User: What is the target, and where does the binder sit on it?

Reply: It is a bacterial GIY-YIG domain-containing protein, or possibly one domain of it. The site combines a largely hydrophobic stretch of strand with neighbouring helices that carry both nonpolar and charged residues.

User: Here is the target: MTCFVYVLGSAGKARYLTYVGWTLDVERRLAQHNNGSGARSTRGRNWILLHVEQYATRQEAMSREWHLKRDRAFRKSLVRRATAAANISAPHSGTDC

And here is the starting nanobody: QVQLVESGGGLVQAGGSLRLSCAASGRTSGIITMGWFRQAPGKEREFVAAILLYSSSTYYADSVKGRFTISRDNAKNTVYLQMNSLKPEDTAVYYCAATLLEIIPKRPEEVDYWGQGTQVTVSS

Predicted structure:
């Protein structure tokens, strides 16, 4: 069995948000968060994957998830990198439309 | 530690095709994006294509759109670049790239791991 711990990021008008979770299937779970069927706190926003870790057991993944939720410095470092990449990749607020 | 190994480079006539492969090995579970850059002599390394491993979304530089296709295997540890309708200006060293974030790495500084590169030469 393969378990994953992940951190999502979402740029917003006021604040950059993060979400920490664990799953058996990252691809499906990411899609759920982005289509509004993930978690209540993730609805209405676009999410990108900032970080993934793999564990052999649910127990390990759940333990790591707990620590990541409390590790503000690590999550802040992920946000800094994501924000820097977004500034470089696109000022696509000018509507890629 | 992640190692990226490219293959499939070579010499081809204009209008021809090549398929590049990049195999990731080592601790690959943290890789989220894989892609390709290229560097022609005297030029900066430039973005070519990327695939987001956990959404399967693909992205291309304008200069290759419609001619190149990036894809991946089911295990998410190998990516391919199918290059069709090759032109002399496609001549470059092609580098496999991987990131630990779900980004399109437009600048080399955004890449976490590089391959050693494979030469593609398109002759007229």
């Amino acid at each position: 069995m393969t378990c994953f711990v992940y951190v999502l990021g979402s740029a917003g008008k006021a604040r950059y948000l993060t979400y920490v979770g664990w799953t058996l299937d990252v691809e499906r779970r990411l899609a759920q968060h982005n289509n509004g069927s993930g978690a209540r706190s993730t609805r209405g926003r676009n999410w990108i994957l900032l970080h993934v870790e793999q564990y052999a057991t649910r127990q390990e993944a759940m333990s790591r998830e707990w620590h990541l939720k409390r590790d503000r410095a690590f999550r802040k470092s992920l946000v800094r990198r994501a924000t820097a990449a977004a500034n470089i990749s696109a000022p696509h607020s000018g509507t890629d439309c | 530690q992640v190692q990226l190994v490219e293959s499939g480079g070579g010499l081809v006539q204009a209008g021809g095709s090549l398929r590049l492969s990049c195999a990731a090995s080592g601790r690959t579970s943290g890789i989220i994006t894989m892609g390709w850059f290229r560097q022609a002599p005297g030029k900066e390394r430039e973005f070519v294509a990327a695939i987001l491993l956990y959404s399967s979304s693909t992205y291309y530089a304008d200069s290759v759109k419609g001619r190149f296709t990036i894809s991946r295997d089911n295990a998410k540890n190998t990516v391919y670049l199918q290059m069709n309708s090759l032109k002399p200006e496609d001549t470059a060293v092609y580098y496999c790239a991987a990131t630990l974030l779900e980004i399109i790495p437009k600048r080399p500084e955004e890449v976490d791991y590089w391959g050693q590169g494979t030469q593609v030469t398109v002759s007229s």

How do they meet?

Reply: Every structure and outcome here is a computer prediction, not a measurement. Numbering runs sequentially along each chain, without an antibody scheme.

The binder's Ile32, Tyr54, Leu101 and Glu102 gather around the target strand from Ile48 to Val52. Its framework residues Arg72 and Lys76 form salt bridges with target Glu27, and its Asp112 pairs with target Arg81. Each round alters the binder and is compared with the baseline, the best design so far.

User: Briefly, how do tyrosine 54 to arginine and leucine 101 to arginine change binding?

Reply: They sharply erode predicted binding and are discarded. In the baseline, Tyr54 in CDR2 rests on target Val26 and Leu49, and Leu101 in CDR3 on target Leu50, Arg81 and Ala82. The variant cannot be placed reliably. Positive charges probably suit these mostly greasy patches poorly, especially beside target Arg81, though neither replacement can be blamed individually.

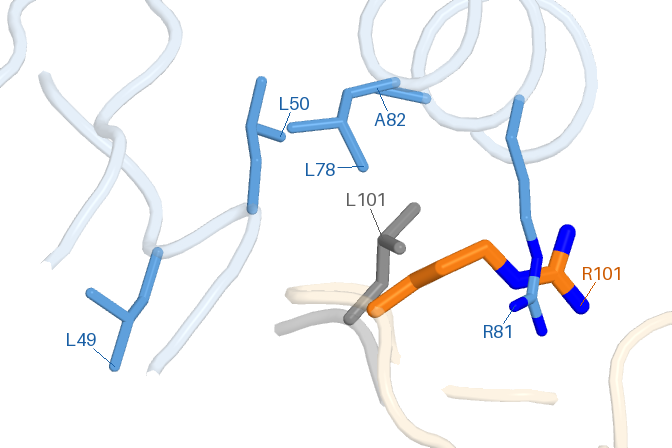
Leucine 101 (gray) to arginine (orange), overlaid on the earlier pose, with target Leu49, Leu50, Leu78, Arg81 and Ala82 (blue). In every panel, a dashed line is a polar contact in that particular model; the discussion ignores those that don't recur across predictions.

User: Were the binder to carry serine 29 to leucine, how would it fare?

Reply: Likely far worse than the baseline, so serine stays. Both side chains lie against target Gln54, and the contacts do not explain the drop. Perhaps this CDR1 position needs something small and polar.

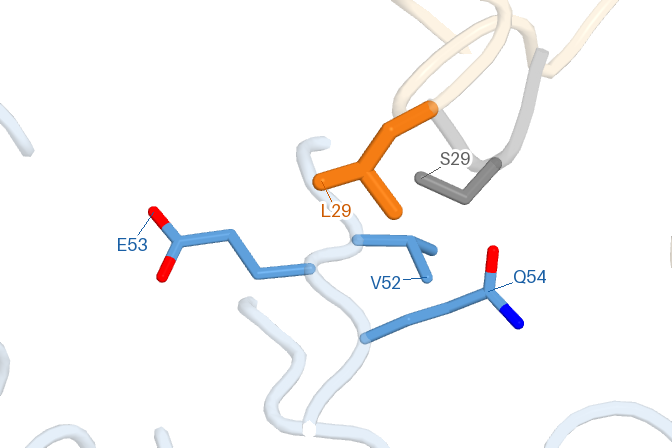
Serine 29 to leucine, with target Val52, Glu53 and Gln54.

User: With tyrosine 54 to asparagine and serine 55 to aspartate, does it hold on as well as before?

Reply: No, it is predicted to hold far less well, with no dependable pose, and the baseline stands. Asparagine probably cannot cover target Val26 and Leu49 as the ring does. Aspartate may also repel target Glu27, which the binder's Ser55 only grazes.

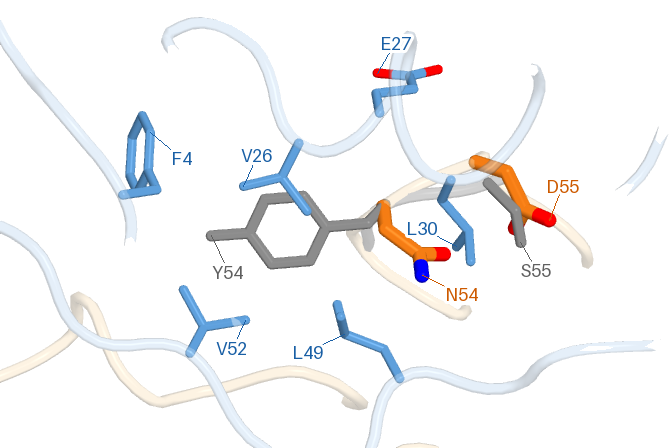
Tyrosine 54 to asparagine and serine 55 to aspartate, overlaid on the earlier pose near target Val26, Glu27 and Leu49.

User: Are glycine 30 to serine and threonine 99 to isoleucine favourable or unfavourable together?

Reply: Favourable in the prediction, and both enter the baseline. Binder position 30 brushes target Val52 before and after, while Ile99 just reaches target Arg81 where threonine has no lasting contact. Such faint contacts explain little; either replacement might help by steadying its loop.

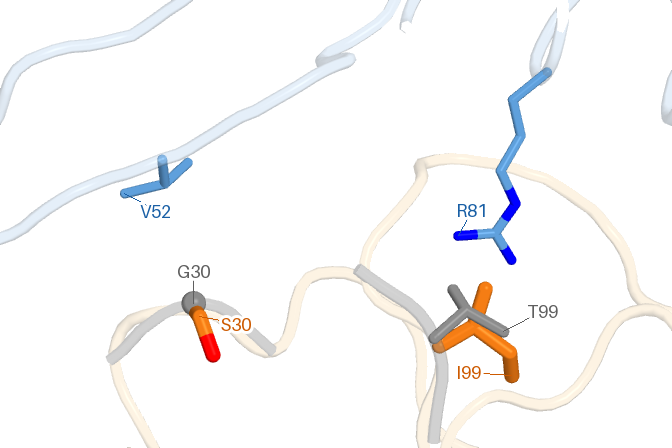
Glycine 30 to serine and threonine 99 to isoleucine, with target Val52 and Arg81.

User: Suppose I order leucine 100 to tyrosine with isoleucine 104 to leucine. Does it bind better or worse?

Reply: Worse; predicted binding drops, and neither is kept. Binder position 100 skims target Leu50 either way, so the ring adds no evident contact. Leu104 loses isoleucine's light touch on target Ser89, a small change that leaves the cause unclear.

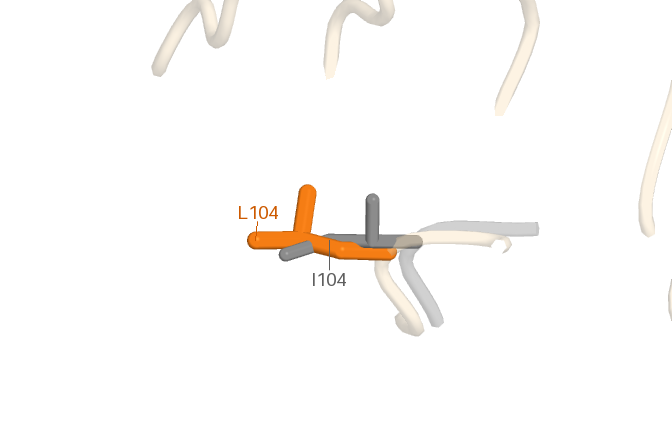
Isoleucine 104 to leucine, with no target residue near enough to draw.

User: What does threonine 33 to isoleucine do to binding?

Reply: It greatly erodes predicted binding, so the baseline is unchanged. The binder's Thr33 has no persistent target contact, and the variant has no trustworthy pose. The contacts offer no explanation, and the effect may be indirect.

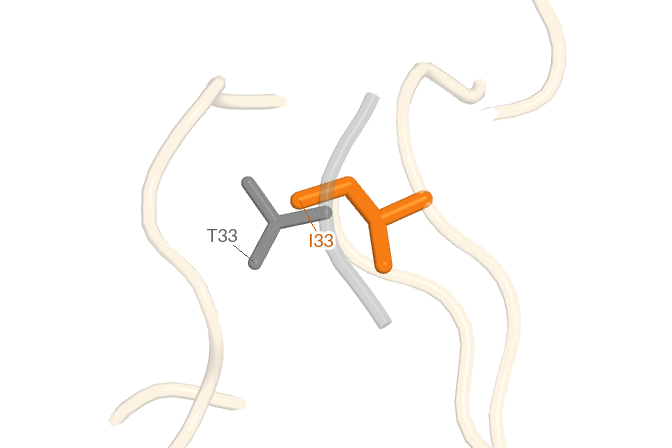
Threonine 33 to isoleucine, with no target residue within drawing range.

User: How would threonine 33 to valine with glutamate 110 to aspartate fare?

Reply: Likely on par with the baseline, which stays. Binder position 33 still does not engage the target. The shorter Asp110 loses glutamate's hydrogen bond to target Ser89 but keeps the one from its backbone to target Arg81, suggesting that the serine contact is dispensable.

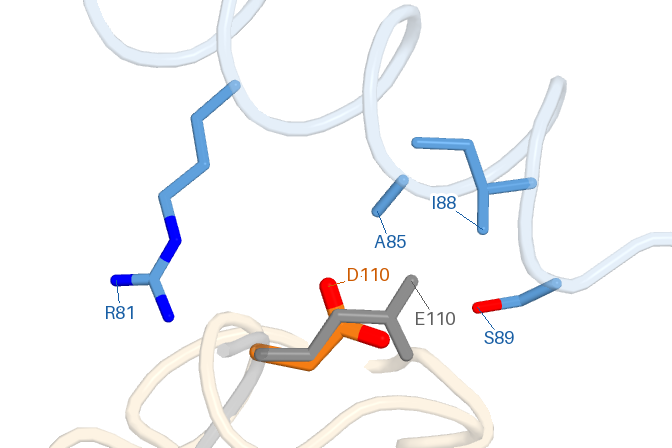
Glutamate 110 to aspartate, with target Arg81, Ala85, Ile88 and Ser89.

User: Does a variant with serine 29 to threonine and tyrosine 54 to tryptophan hold on as well?

Reply: No, its computed hold is much weaker, and it is set aside. Thr29 still touches target Gln54 but lacks the hydrogen bond serine makes in this baseline. Trp54 keeps target Val26 and Leu49, gains Phe4 and Val52, and leaves Glu27. Elsewhere, binder Ile32 loses target Val52, and the backbone bond to target Arg81 passes from binder Glu110 to Leu100. Added bulk at either position may be shifting the whole fit.

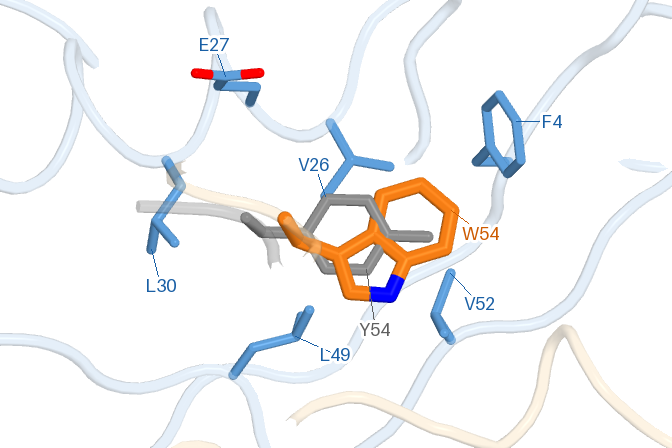
Tyrosine 54 to tryptophan, with target Phe4, Val26, Glu27, Leu49 and Val52.

User: Is tyrosine 54 to serine with isoleucine 104 to valine favourable or unfavourable?

Reply: Strongly unfavourable as modelled, so neither carries forward. No reliable pose emerges. The binder's Ile104 only grazes target Ser89, whereas its Tyr54 covers target Val26, Glu27 and Leu49. Losing the ring is the likelier cause, although this round does not isolate it.

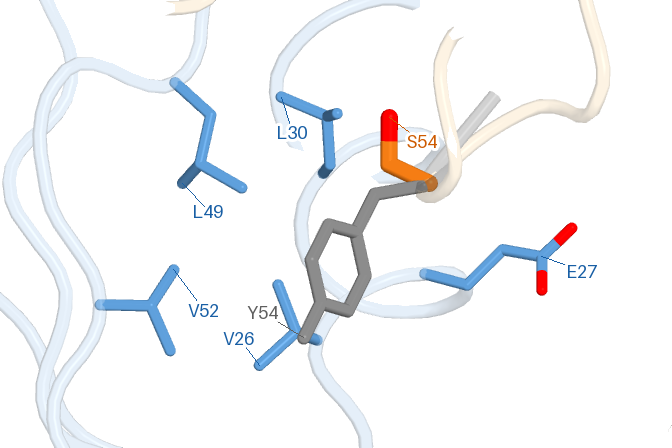
Tyrosine 54 to serine, overlaid on the earlier pose near target Val26, Glu27 and Leu49.

User: If I order serine 55 to glycine, should I expect better or worse binding?

Reply: Better; predicted binding improves, and this becomes the baseline. Ser55 has no steady contact in the preceding baseline, and Gly55 only brushes target Glu27. Glycine allows backbone angles that other residues resist, which may let CDR2 settle more comfortably.

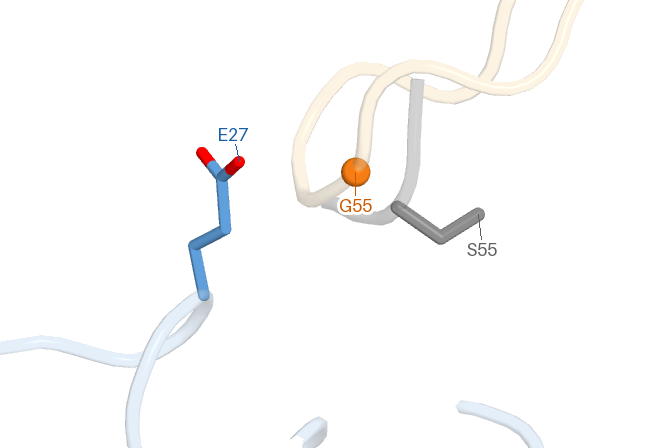
Serine 55 to glycine, with target Glu27.

User: How do tyrosine 54 to asparagine and glycine 55 to asparagine change binding?

Reply: They erode it severely in the prediction and are dropped. The baseline's Tyr54 lies across target Val26, Glu27, Leu49 and Val52, while the variant finds no convincing placement. It plausibly suffers from giving up both a broad ring and a flexible neighbour.

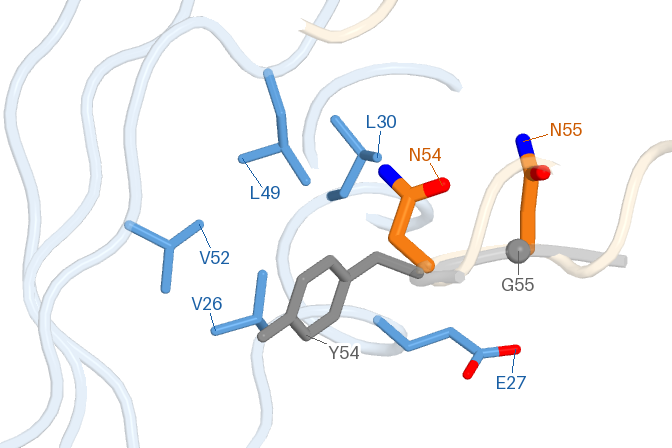
Tyrosine 54 and glycine 55 each to asparagine, overlaid on the earlier pose near target Val26, Glu27, Leu49 and Val52.

User: Were it to carry arginine 107 to asparagine and glutamate 110 to tyrosine, how would it compare?

Reply: Likely level with the baseline, which is retained. Asn107 meets target Ile88 as arginine does. Tyr110 keeps the backbone bond to target Arg81 and the contact with Ile88, adds packing against target Ala84 and Ala85, and hydrogen bonds to Ala84's backbone. Extra contacts need not improve a design.

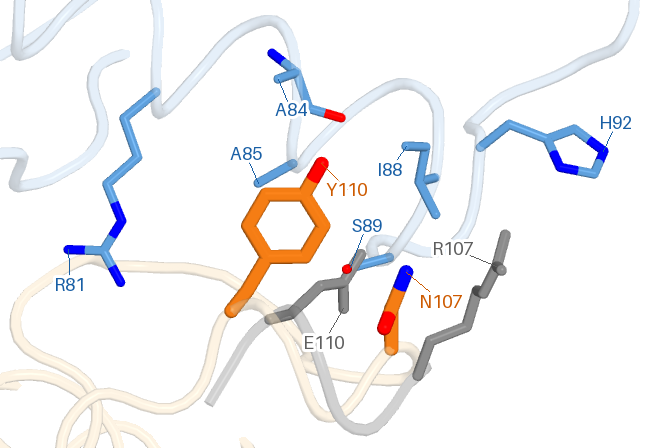
Arginine 107 to asparagine and glutamate 110 to tyrosine, with target Arg81, Ala84, Ala85 and Ile88.

User: With glycine 55 to aspartate and lysine 106 to histidine, does it still hold as well?

Reply: No, it is expected to hold far less well, and both are discarded. The baseline's Gly55 and Lys106 lightly touch target Glu27 and Ser89, respectively; the variant's placement is uncertain. An acid near target Glu27 is again a suspect, but histidine's share is unknown.

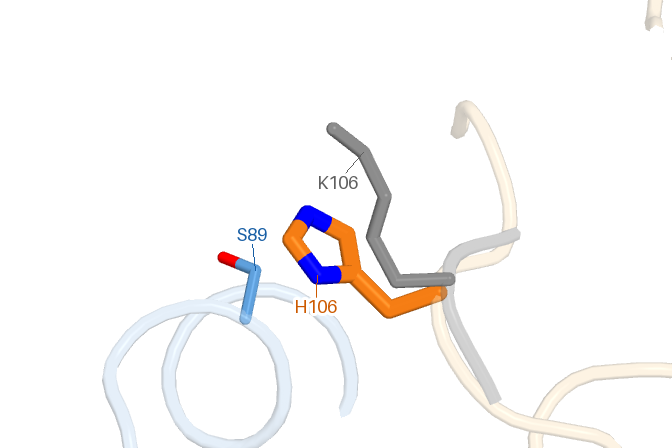
Lysine 106 to histidine, overlaid on the earlier pose beside target Ser89.

User: Is isoleucine 32 to alanine favourable or unfavourable?

Reply: Unfavourable for predicted binding, so isoleucine stays. It nestles against target Leu49, His51 and Val52, whereas alanine scarcely reaches Leu49. Binder Glu110 gains contact with target Ala85, apparently too little to offset the lost hydrophobic cover.

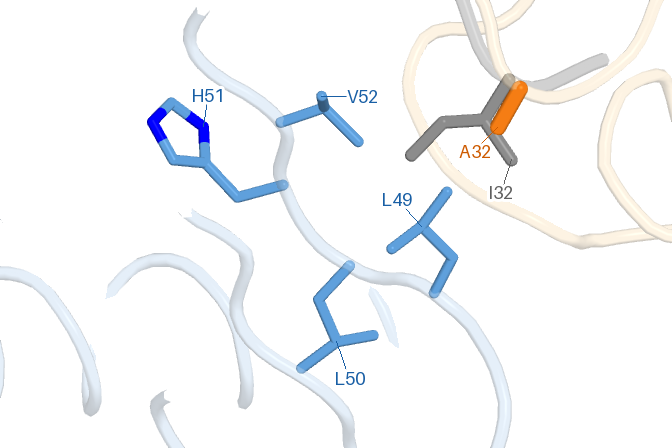
Isoleucine 32 to alanine, with target Leu49, Leu50, His51 and Val52.

User: Would ordering threonine 33 to isoleucine with leucine 52 to methionine get me a better or worse binder?

Reply: Better; computed binding improves, and both join the baseline. Met52 reaches target Leu49, where the binder's leucine makes no stable contact. Ile33 stays off the target, and binder Lys76 loses its salt bridge to target Glu27. Since Ile33 alone fares badly in an earlier baseline, flexible methionine may supply the gain or accommodate it, though Gly55 is now present too.

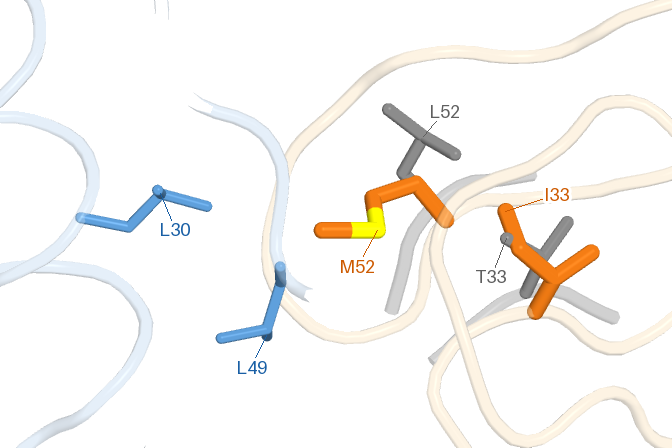
Threonine 33 to isoleucine and leucine 52 to methionine, with target Leu30 and Leu49.

User: What does lysine 106 to leucine do?

Reply: It leaves predicted binding about as is, and lysine stays. Either side chain leans on target Ser89, so that contact seems not to need a charge.

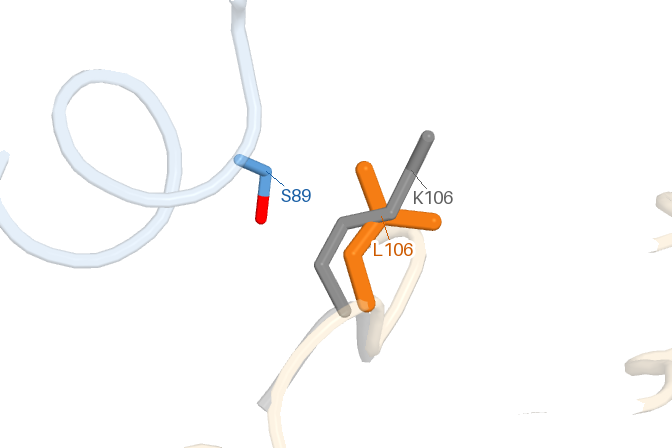
Lysine 106 to leucine, with target Ser89.

User: How would glycine 55 to serine with glutamate 110 to tyrosine fare?

Reply: Likely worse than the baseline, which stands. Ser55 still grazes target Glu27. Tyr110 keeps target Ala85 and adds Ile88, but loses the backbone bond to Arg81. Binder Ile103 gains target Ile48, Ala82 and Ala86, while in CDR2, Met52 loses target Leu49 and Tyr54 loses target Glu27. Glycine's earlier benefit points toward serine as the cost, without proving it.

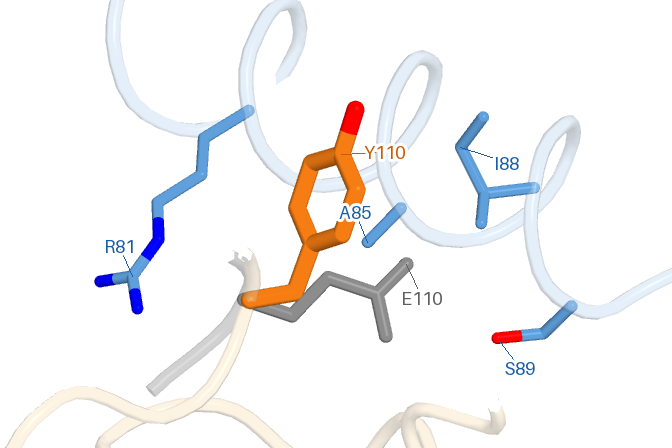
Glutamate 110 to tyrosine, with target Arg81, Ala85, Ile88 and Ser89.

User: Does the lysine 106 to asparagine variant hold on as well as before?

Reply: Yes, about as well in the prediction, leaving the baseline unchanged. Lysine rests against target Ser89, whereas asparagine only skims it and Ile88, suggesting that this contact contributes little.

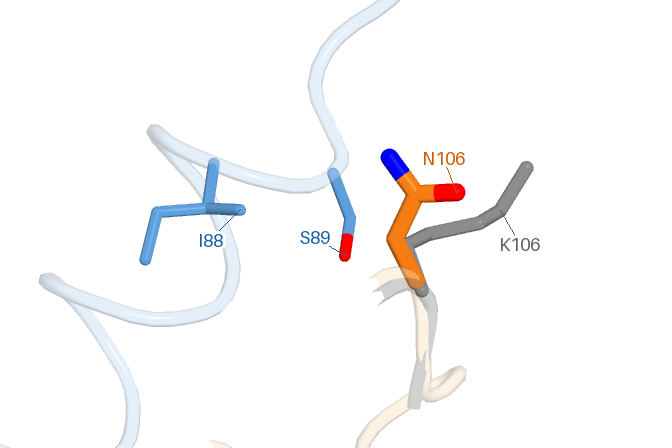
Lysine 106 to asparagine, with target Ile88 and Ser89.

User: Are serine 30 to asparagine and tyrosine 54 to phenylalanine favourable or unfavourable?

Reply: Unfavourable as predicted, and neither is adopted. Asn30 turns a faint touch on target Val52 into a hydrogen bond to its backbone. Phe54 keeps target Val26, Leu49 and Val52 but trades Glu27 for Phe4. Binder Glu110 gains a hydrogen bond to target Ser89, while binder Ser29 loses target Phe4 and its hydrogen bond to Gln54. Either the missing hydroxyl or a shifted CDR1 could be responsible.

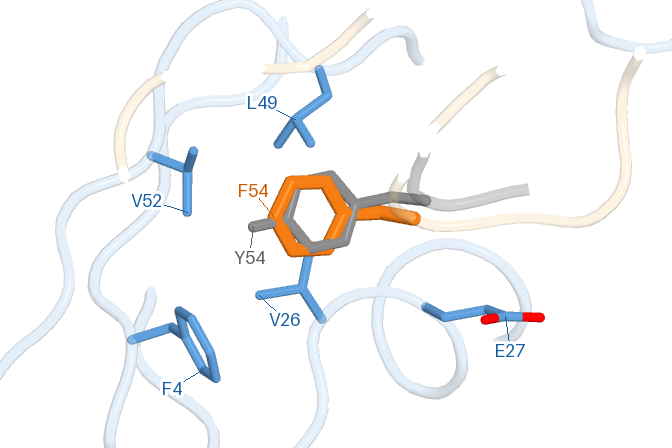
Tyrosine 54 to phenylalanine, with target Phe4, Val26, Glu27, Leu49 and Val52.

User: Which design is best overall?

Reply: The one carrying glycine 30 to serine, threonine 33 to isoleucine, leucine 52 to methionine, serine 55 to glycine and threonine 99 to isoleucine. It is predicted to bind far better than the start, with a confidently modelled interface.

Its sequence is: QVQLVESGGGLVQAGGSLRLSCAASGRTSSIIIMGWFRQAPGKEREFVAAIMLYGSSTYYADSVKGRFTISRDNAKNTVYLQMNSLKPEDTAVYYCAAILLEIIPKRPEEVDYWGQGTQVTVSS

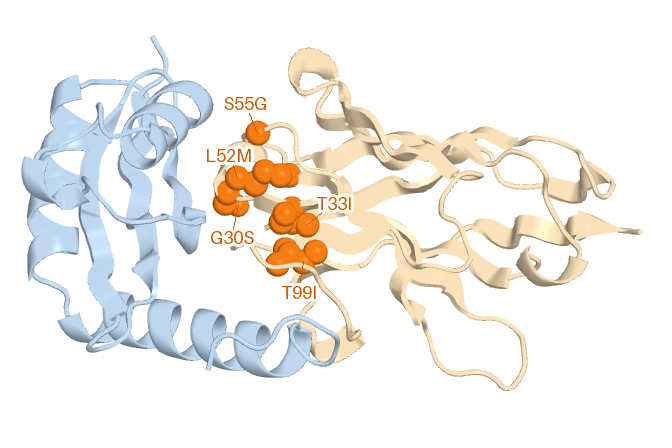
The final complex, with the target pale blue, the binder pale orange and side chains that differ from the start as orange spheres.

User: What does this target want from a binder?

Reply: The predictions favour hydrophobic cover around target Leu49 and Val52, supplied by the binder's Ile32 and Tyr54, with Met52 alongside. They also favour glycine at binder position 55 and a small serine at 29, hydrogen bonded to target Gln54.

In CDR3, Leu101 sits against target Leu50, Arg81 and Ala82, Glu102 bonds to the backbone of target Leu49, and Asp112 pairs with target Arg81. Framework Arg72 pairs with target Glu27. These contacts appear in both the starting and final designs, though none is tested alone. Binder positions 106, 107 and 110 appear more tolerant of different side chains.

The predictions argue against shrinking the binder's Ile32 or enlarging its Ser29. From paired replacements, they also caution against arginine at 101, aspartate at 55 and giving up Tyr54, even for another aromatic ring.